Student: The target is cytochrome c-551 from Halorhodospira halophila: DGESIYINGTAPTCSSCHDRGVAGAPELNAPEDWADRPSSVDELVESTLAGKGAMPAYDGRADREDLVKAIEYMLSTL

The starting minibinder is: SMSRRERENFEATMEALREILEALFGDLEEPKASEEEARRIVREAAKAMVKIAGRYMSERELEERFREAVEELPPKHAERLIEIFREALREILQ

The predicted pose of the binder on its target:
Amino acid sequence: DGESIYINGTAPTCSSCHDRGVAGAPELNAPEDWADRPSSVDELVESTLAGKGAMPAYDGRADREDLVKAIEYMLSTL
Amino acid sequence: SMSRRERENFEATMEALREILEALFGDLEEPKASEEEARRIVREAAKAMVKIAGRYMSERELEERFREAVEELPPKHAERLIEIFREALREILQ
Repeated sequence: DGESIYINGTAPTCSSCHDRGVAGAPELNAPEDWADRPSSVDELVESTLAGKGAMPAYDGRADREDLVKAIEYMLSTL
Repeated sequence: SMSRRERENFEATMEALREILEALFGDLEEPKASEEEARRIVREAAKAMVKIAGRYMSERELEERFREAVEELPPKHAERLIEIFREALREILQ
């Protein structure tokens, strides 16, 4: 469920940036990319809702619950 | 010239940018992002493009690649995004 949300459950997809770490996005499976970022799922969800850098604000375009699942999936790969 | 890895990173960046901007500005009547958000995203994209390819591509070449990324958007939105990109490049390259 989290993996499928990550792959294509949002528009734009999480995978479009996080698979390869483009434009400063922390890369999937790359623990060092996440070391300087909050480790809390709640803090990461809030950043995602608000938008950060090249990541658009997802408030209004994705449910918080879906973002939690996608973020938990991304963190599980570390 | 750019290495294969640098080219792949640049192309991945342009593809991601195209997807982001299509999600935000693909609808002529209902843009899904504010002017401020557009500026933030485009500035960060410009920084990423310069970081990867700035040693190899001129300002004009970088702009042409950005134009390609927005070419399928409604022209009104594409023109505004190109203006923002130009402003961002000048800030980055000054």

All structures and outcomes here are computed predictions, not measurements. What do the binder mutations T13V, L28G and K76R do?

Tutor: Predicted affinity decreases slightly, so the starting design remains the current lead. Binder T13 originally grazes target V22 and A23, while L28 and K76 make no stable contact. The mutant cannot be placed reliably on the target, so the cause is unclear.

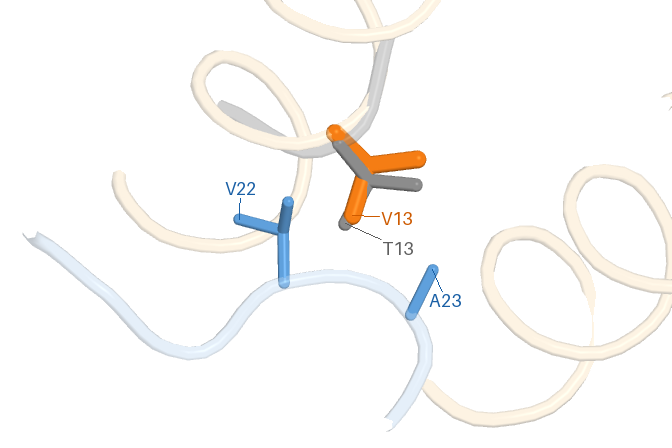
T13V is shown near target V22 and A23, with the old side chain gray, the new one orange and target residues blue. Dashes in these pictures mark polar contacts in a single prediction; the text follows the consensus of the predictions, so the two can differ.

Student: What about N9D, T13A and A45F?

Tutor: The modelled interaction gets stronger, and this becomes the current lead. Two previously uninvolved binder positions engage: D9 in helix 1 forms a salt bridge with target R20, and F45 in helix 2 rests against target V22, A23 and A54. Binder A13 just brushes V22. Charge pairing and covering a hydrophobic patch are both plausible contributors, but neither is isolated.

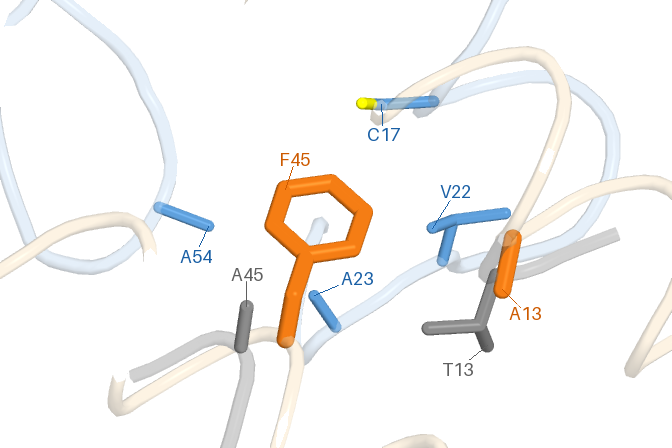
A45F and T13A are shown with target C17, V22, A23 and A54.

Student: And A13V with R60E?

Tutor: The pair is computed to be unfavorable and is dropped. Valine sits more closely against target V22, but the binder loses D9's salt bridge and some packing against target S16 and T13. Position 60, in helix 3, has no lasting contact either way, though that does not clear it.

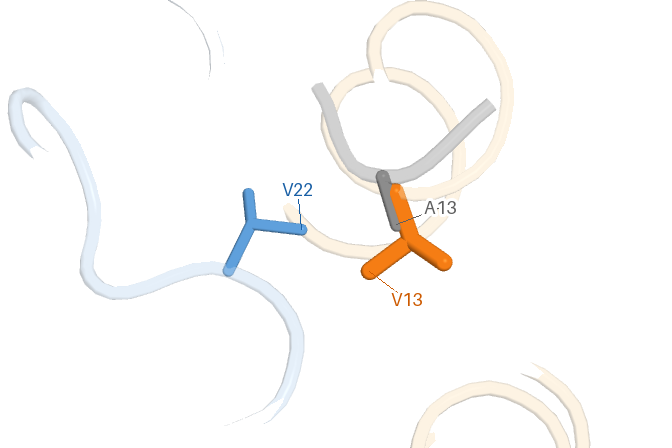
A13V is shown beside target V22.

Student: What does L24W do?

Tutor: It is predicted to be neutral and is not kept. Tryptophan in helix 1 retains leucine's contact with target P56 and reaches R61, but binder E19 loses packing and E37 loses a hydrogen bond. Gains and losses may cancel.

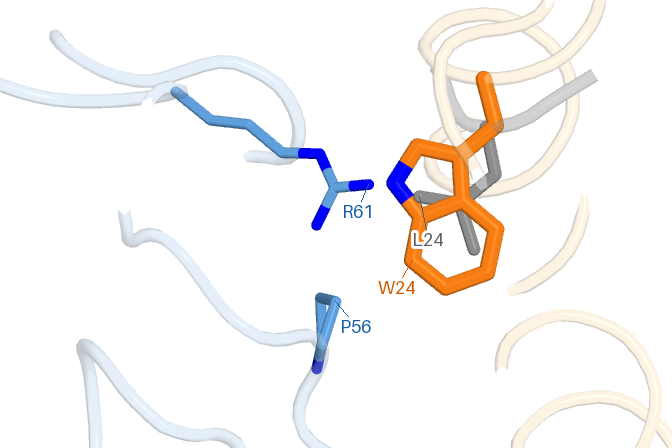
L24W is shown with target P56 and R61.

Student: How about I20T and V70A?

Tutor: Predicted affinity increases, and both carry forward. Threonine in helix 1 lies against target P12 and P56, as isoleucine does, while binder A23 now meets target A11. Position 70 in helix 3 stays out of contact. A smaller residue may fit better against the prolines, but the credit belongs to the pair.

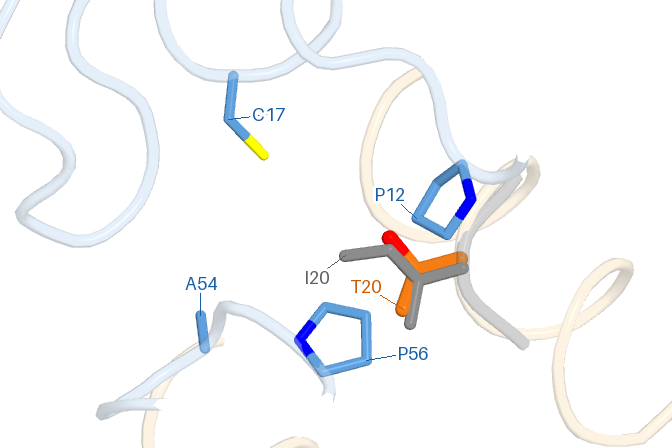
I20T is shown with target P12, C17, A54 and P56.

Student: What if A13V comes with V42I and E91D?

Tutor: Predicted affinity is about unchanged, so the current lead stays. Valine again meets target V22, and the other mutated positions make no stable contact. Binder E8 loses a salt bridge to target R20, and binder T20 loses target P56.

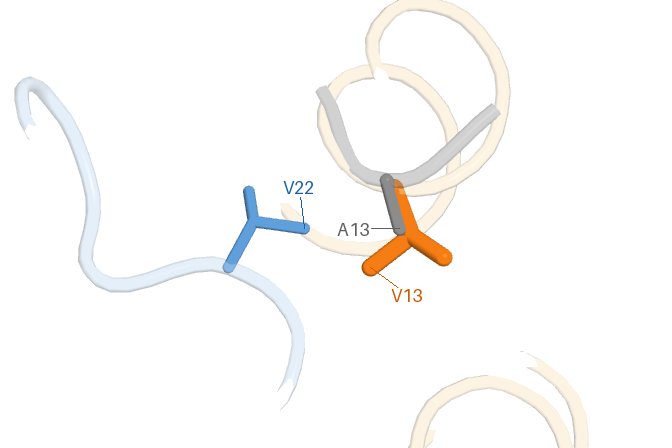
A13V is shown next to target V22.

Student: What happens on reverting position 9 with D9N?

Tutor: The reversion is computed to be neutral, and D9 stays. Asparagine trades the salt bridge to target R20 for a hydrogen bond, and binder E8's bridge also disappears. An uncharged polar partner apparently suffices, suggesting that N9D does not explain the earlier gain alone.

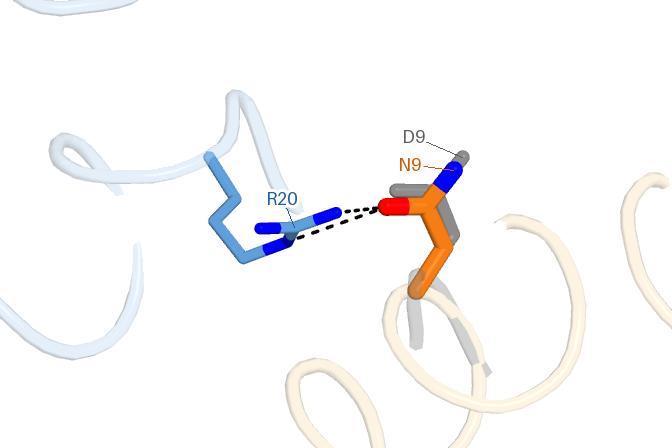
D9N is shown with target R20.

Student: And A13L with T20I?

Tutor: The modelled interaction gets weaker, and neither is kept. Leucine shifts contact from target V22 to A23, the restored isoleucine touches target P12 but not P56, and binder E8 loses its bridge. Extra bulk may seat helix 1 less well, though either mutation could be responsible.

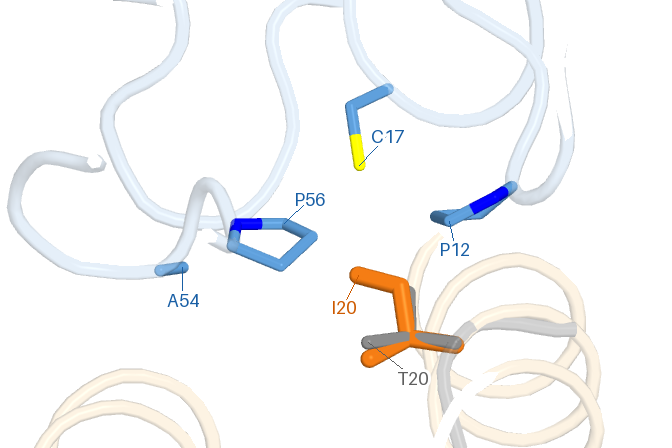
T20I is shown with target P12, C17, A54 and P56.

Student: What about E15N?

Tutor: It is expected to help slightly and joins the current lead. It removes a negative charge from helix 1, but neither side chain steadily touches the target, so contacts do not explain the gain.

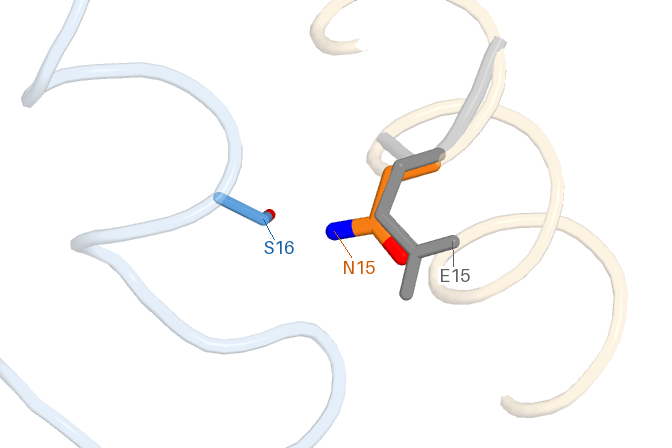
E15N is shown with target S16.

Student: How do D9R, A13L and N15E fare together?

Tutor: They are predicted to be deleterious and are discarded. Arginine replaces the salt bridge with hydrogen bonds to the backbone of target R20 and G21, leucine meets target V22 and A23, and position 15 remains out of contact. Binder E19 also loses its bond to the target's backbone, and binder T20 loses target P56. Charge repulsion, bulk and undoing E15N could each contribute.

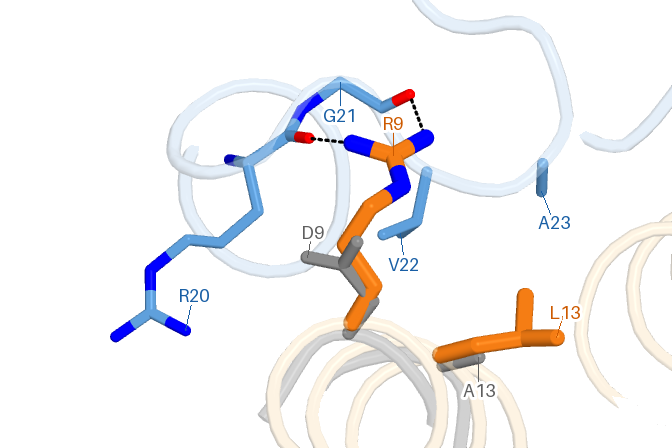
D9R and A13L are shown with target R20, G21, V22 and A23.

Student: What does E37V do?

Tutor: The modelled interaction is about as strong as before, and E37 stays. Valine in helix 2 cannot keep glutamate's hydrogen bond to the backbone of target A57, while the backbone of binder A23 gains one to target R61. The original bond seems dispensable or replaceable.

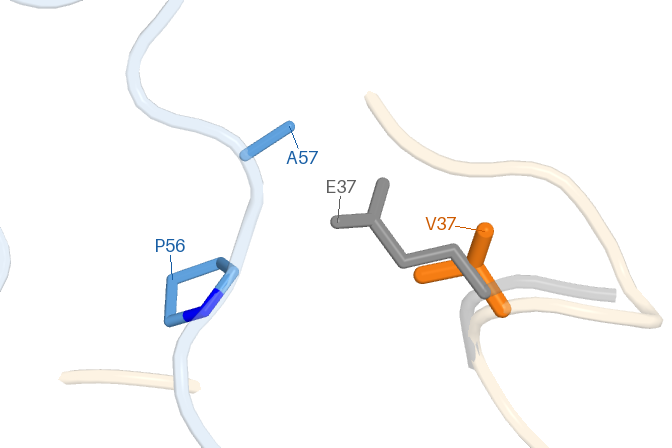
E37V is shown with target P56 and A57.

Student: And D9R alone?

Tutor: Predicted affinity decreases, so D9 remains. The salt bridge gives way to a glancing contact with target R20, and binder T20 loses target P12. Since asparagine is tolerated, the likely problem is a long, positive side chain facing another arginine.

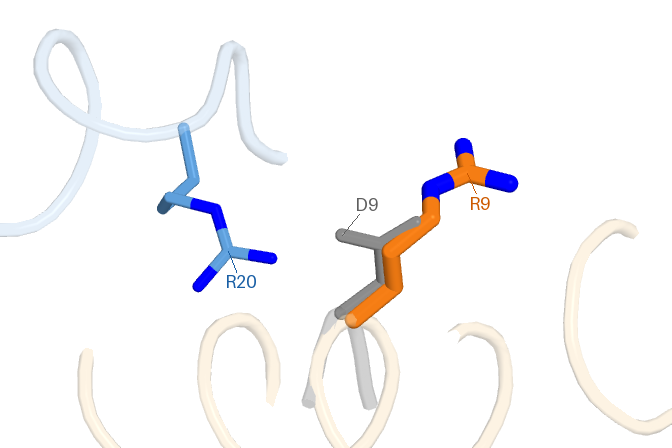
D9R is shown beside target R20.

Student: What do A13V and R60E do on the current lead?

Tutor: They are again expected to hurt and are left out. Valine meets target V22, but binder T20 and R40 lose target P56 and K52, respectively. Because A13V is neutral in other company, R60E may contribute despite making no stable contact.

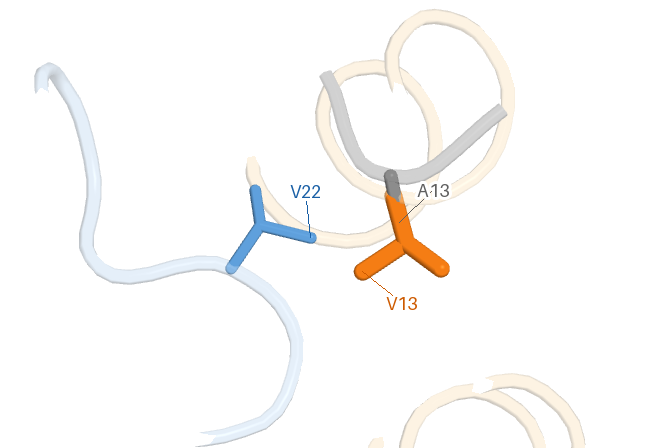
A13V is shown with target V22.

Student: How about E19Y?

Tutor: It is computed to be unfavorable and is not adopted. Glutamate in helix 1 lies against target P12 and hydrogen-bonds to the backbone and side chain of target T13. Tyrosine exchanges these for contact with target S16, and binder T20 loses target P56. The ring may fit poorly beside this loop.

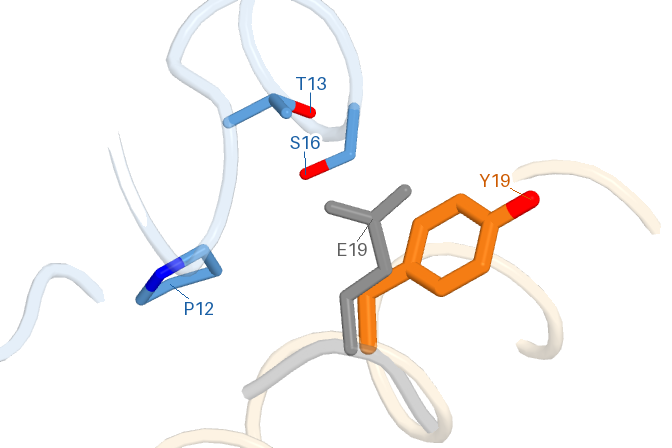
E19Y is shown with target P12, T13 and S16.

Student: And I41F?

Tutor: The modelled interaction gets weaker, so I41 stays. Isoleucine in helix 2 spans target A54 and P56, whereas phenylalanine keeps only A54. Nearby, binder F45 swaps target A23 for V22. Shape seems to matter here beyond hydrophobicity.

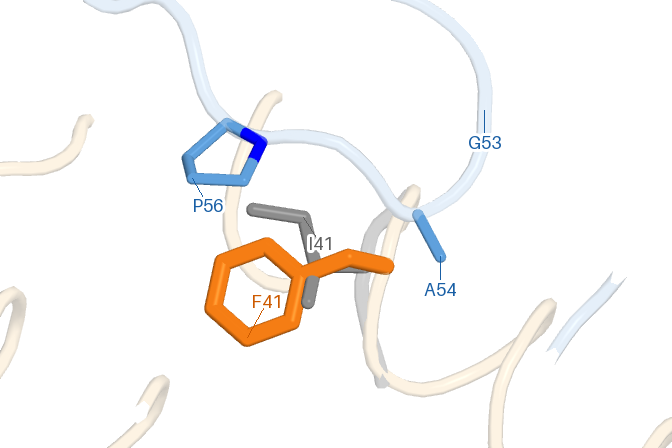
I41F is shown with target G53, A54 and P56.

Student: What about E19L?

Tutor: Predicted affinity increases slightly, making this the current lead. Leucine gives up glutamate's hydrogen bonds and only skims target P12, T13 and S16. Those bonds may not repay the cost of stripping water from a charge, and tyrosine's problem is then more likely its shape.

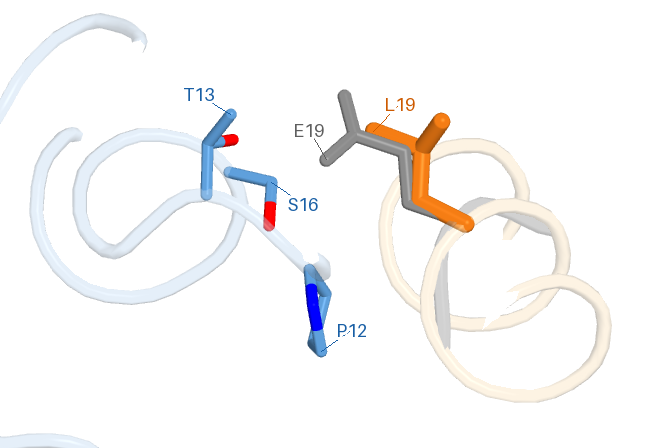
E19L is shown with target P12, T13 and S16.

Student: What does A13T do?

Tutor: It is predicted to be slightly beneficial and is kept. The restored threonine settles against target V22, which alanine only brushes, perhaps filling a small gap. This hints that T13A does not drive the earlier gain, leaving A45F the likeliest source, though it is never tested alone.

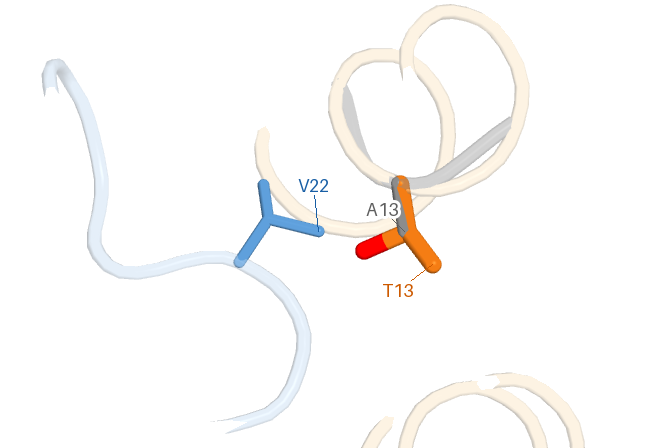
A13T is shown beside target V22.

Student: Which design comes out best overall?

Tutor: This latest mutant, which differs from the start by N9D, E15N, E19L, I20T, A45F and V70A. Its predicted interaction is far stronger, and its interface is modelled with confidence. Its sequence is: SMSRREREDFEATMNALRLTLEALFGDLEEPKASEEEARRIVREFAKAMVKIAGRYMSERELEERFREAAEELPPKHAERLIEIFREALREILQ

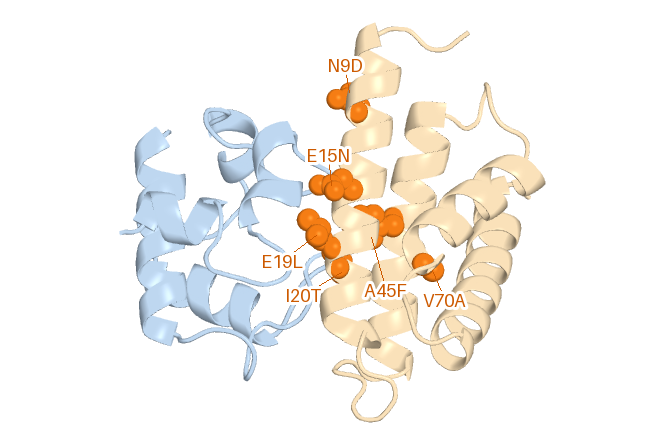
The final complex shows the target in pale blue and the binder in pale orange, with side chains that differ from the start as orange spheres.

Student: So what does this target want from a binder?

Tutor: The predictions favor two helices fitted closely against its small hydrophobic residues and prolines. On helix 2, that means aromatic F45 against target A23 and A54, and branched aliphatic I41 across target A54 and P56. Binder R40 hydrogen-bonds to the backbone of target G53 and M55, and binder E44 and A48 add packing, though these three are never varied.

On helix 1, the predictions lean toward modest side chains: threonine at 20 against target P12 and P56, and threonine at 13 against target V22. Leucine suffices at 24 and is slightly preferred to glutamate at 19. Position 9 suits aspartate or asparagine, facing target R20.

They disfavor arginine at binder position 9, tyrosine at 19 and phenylalanine at 41. Leucine at 13 and glutamate at 60 are also suspect, although they appear only alongside other mutations.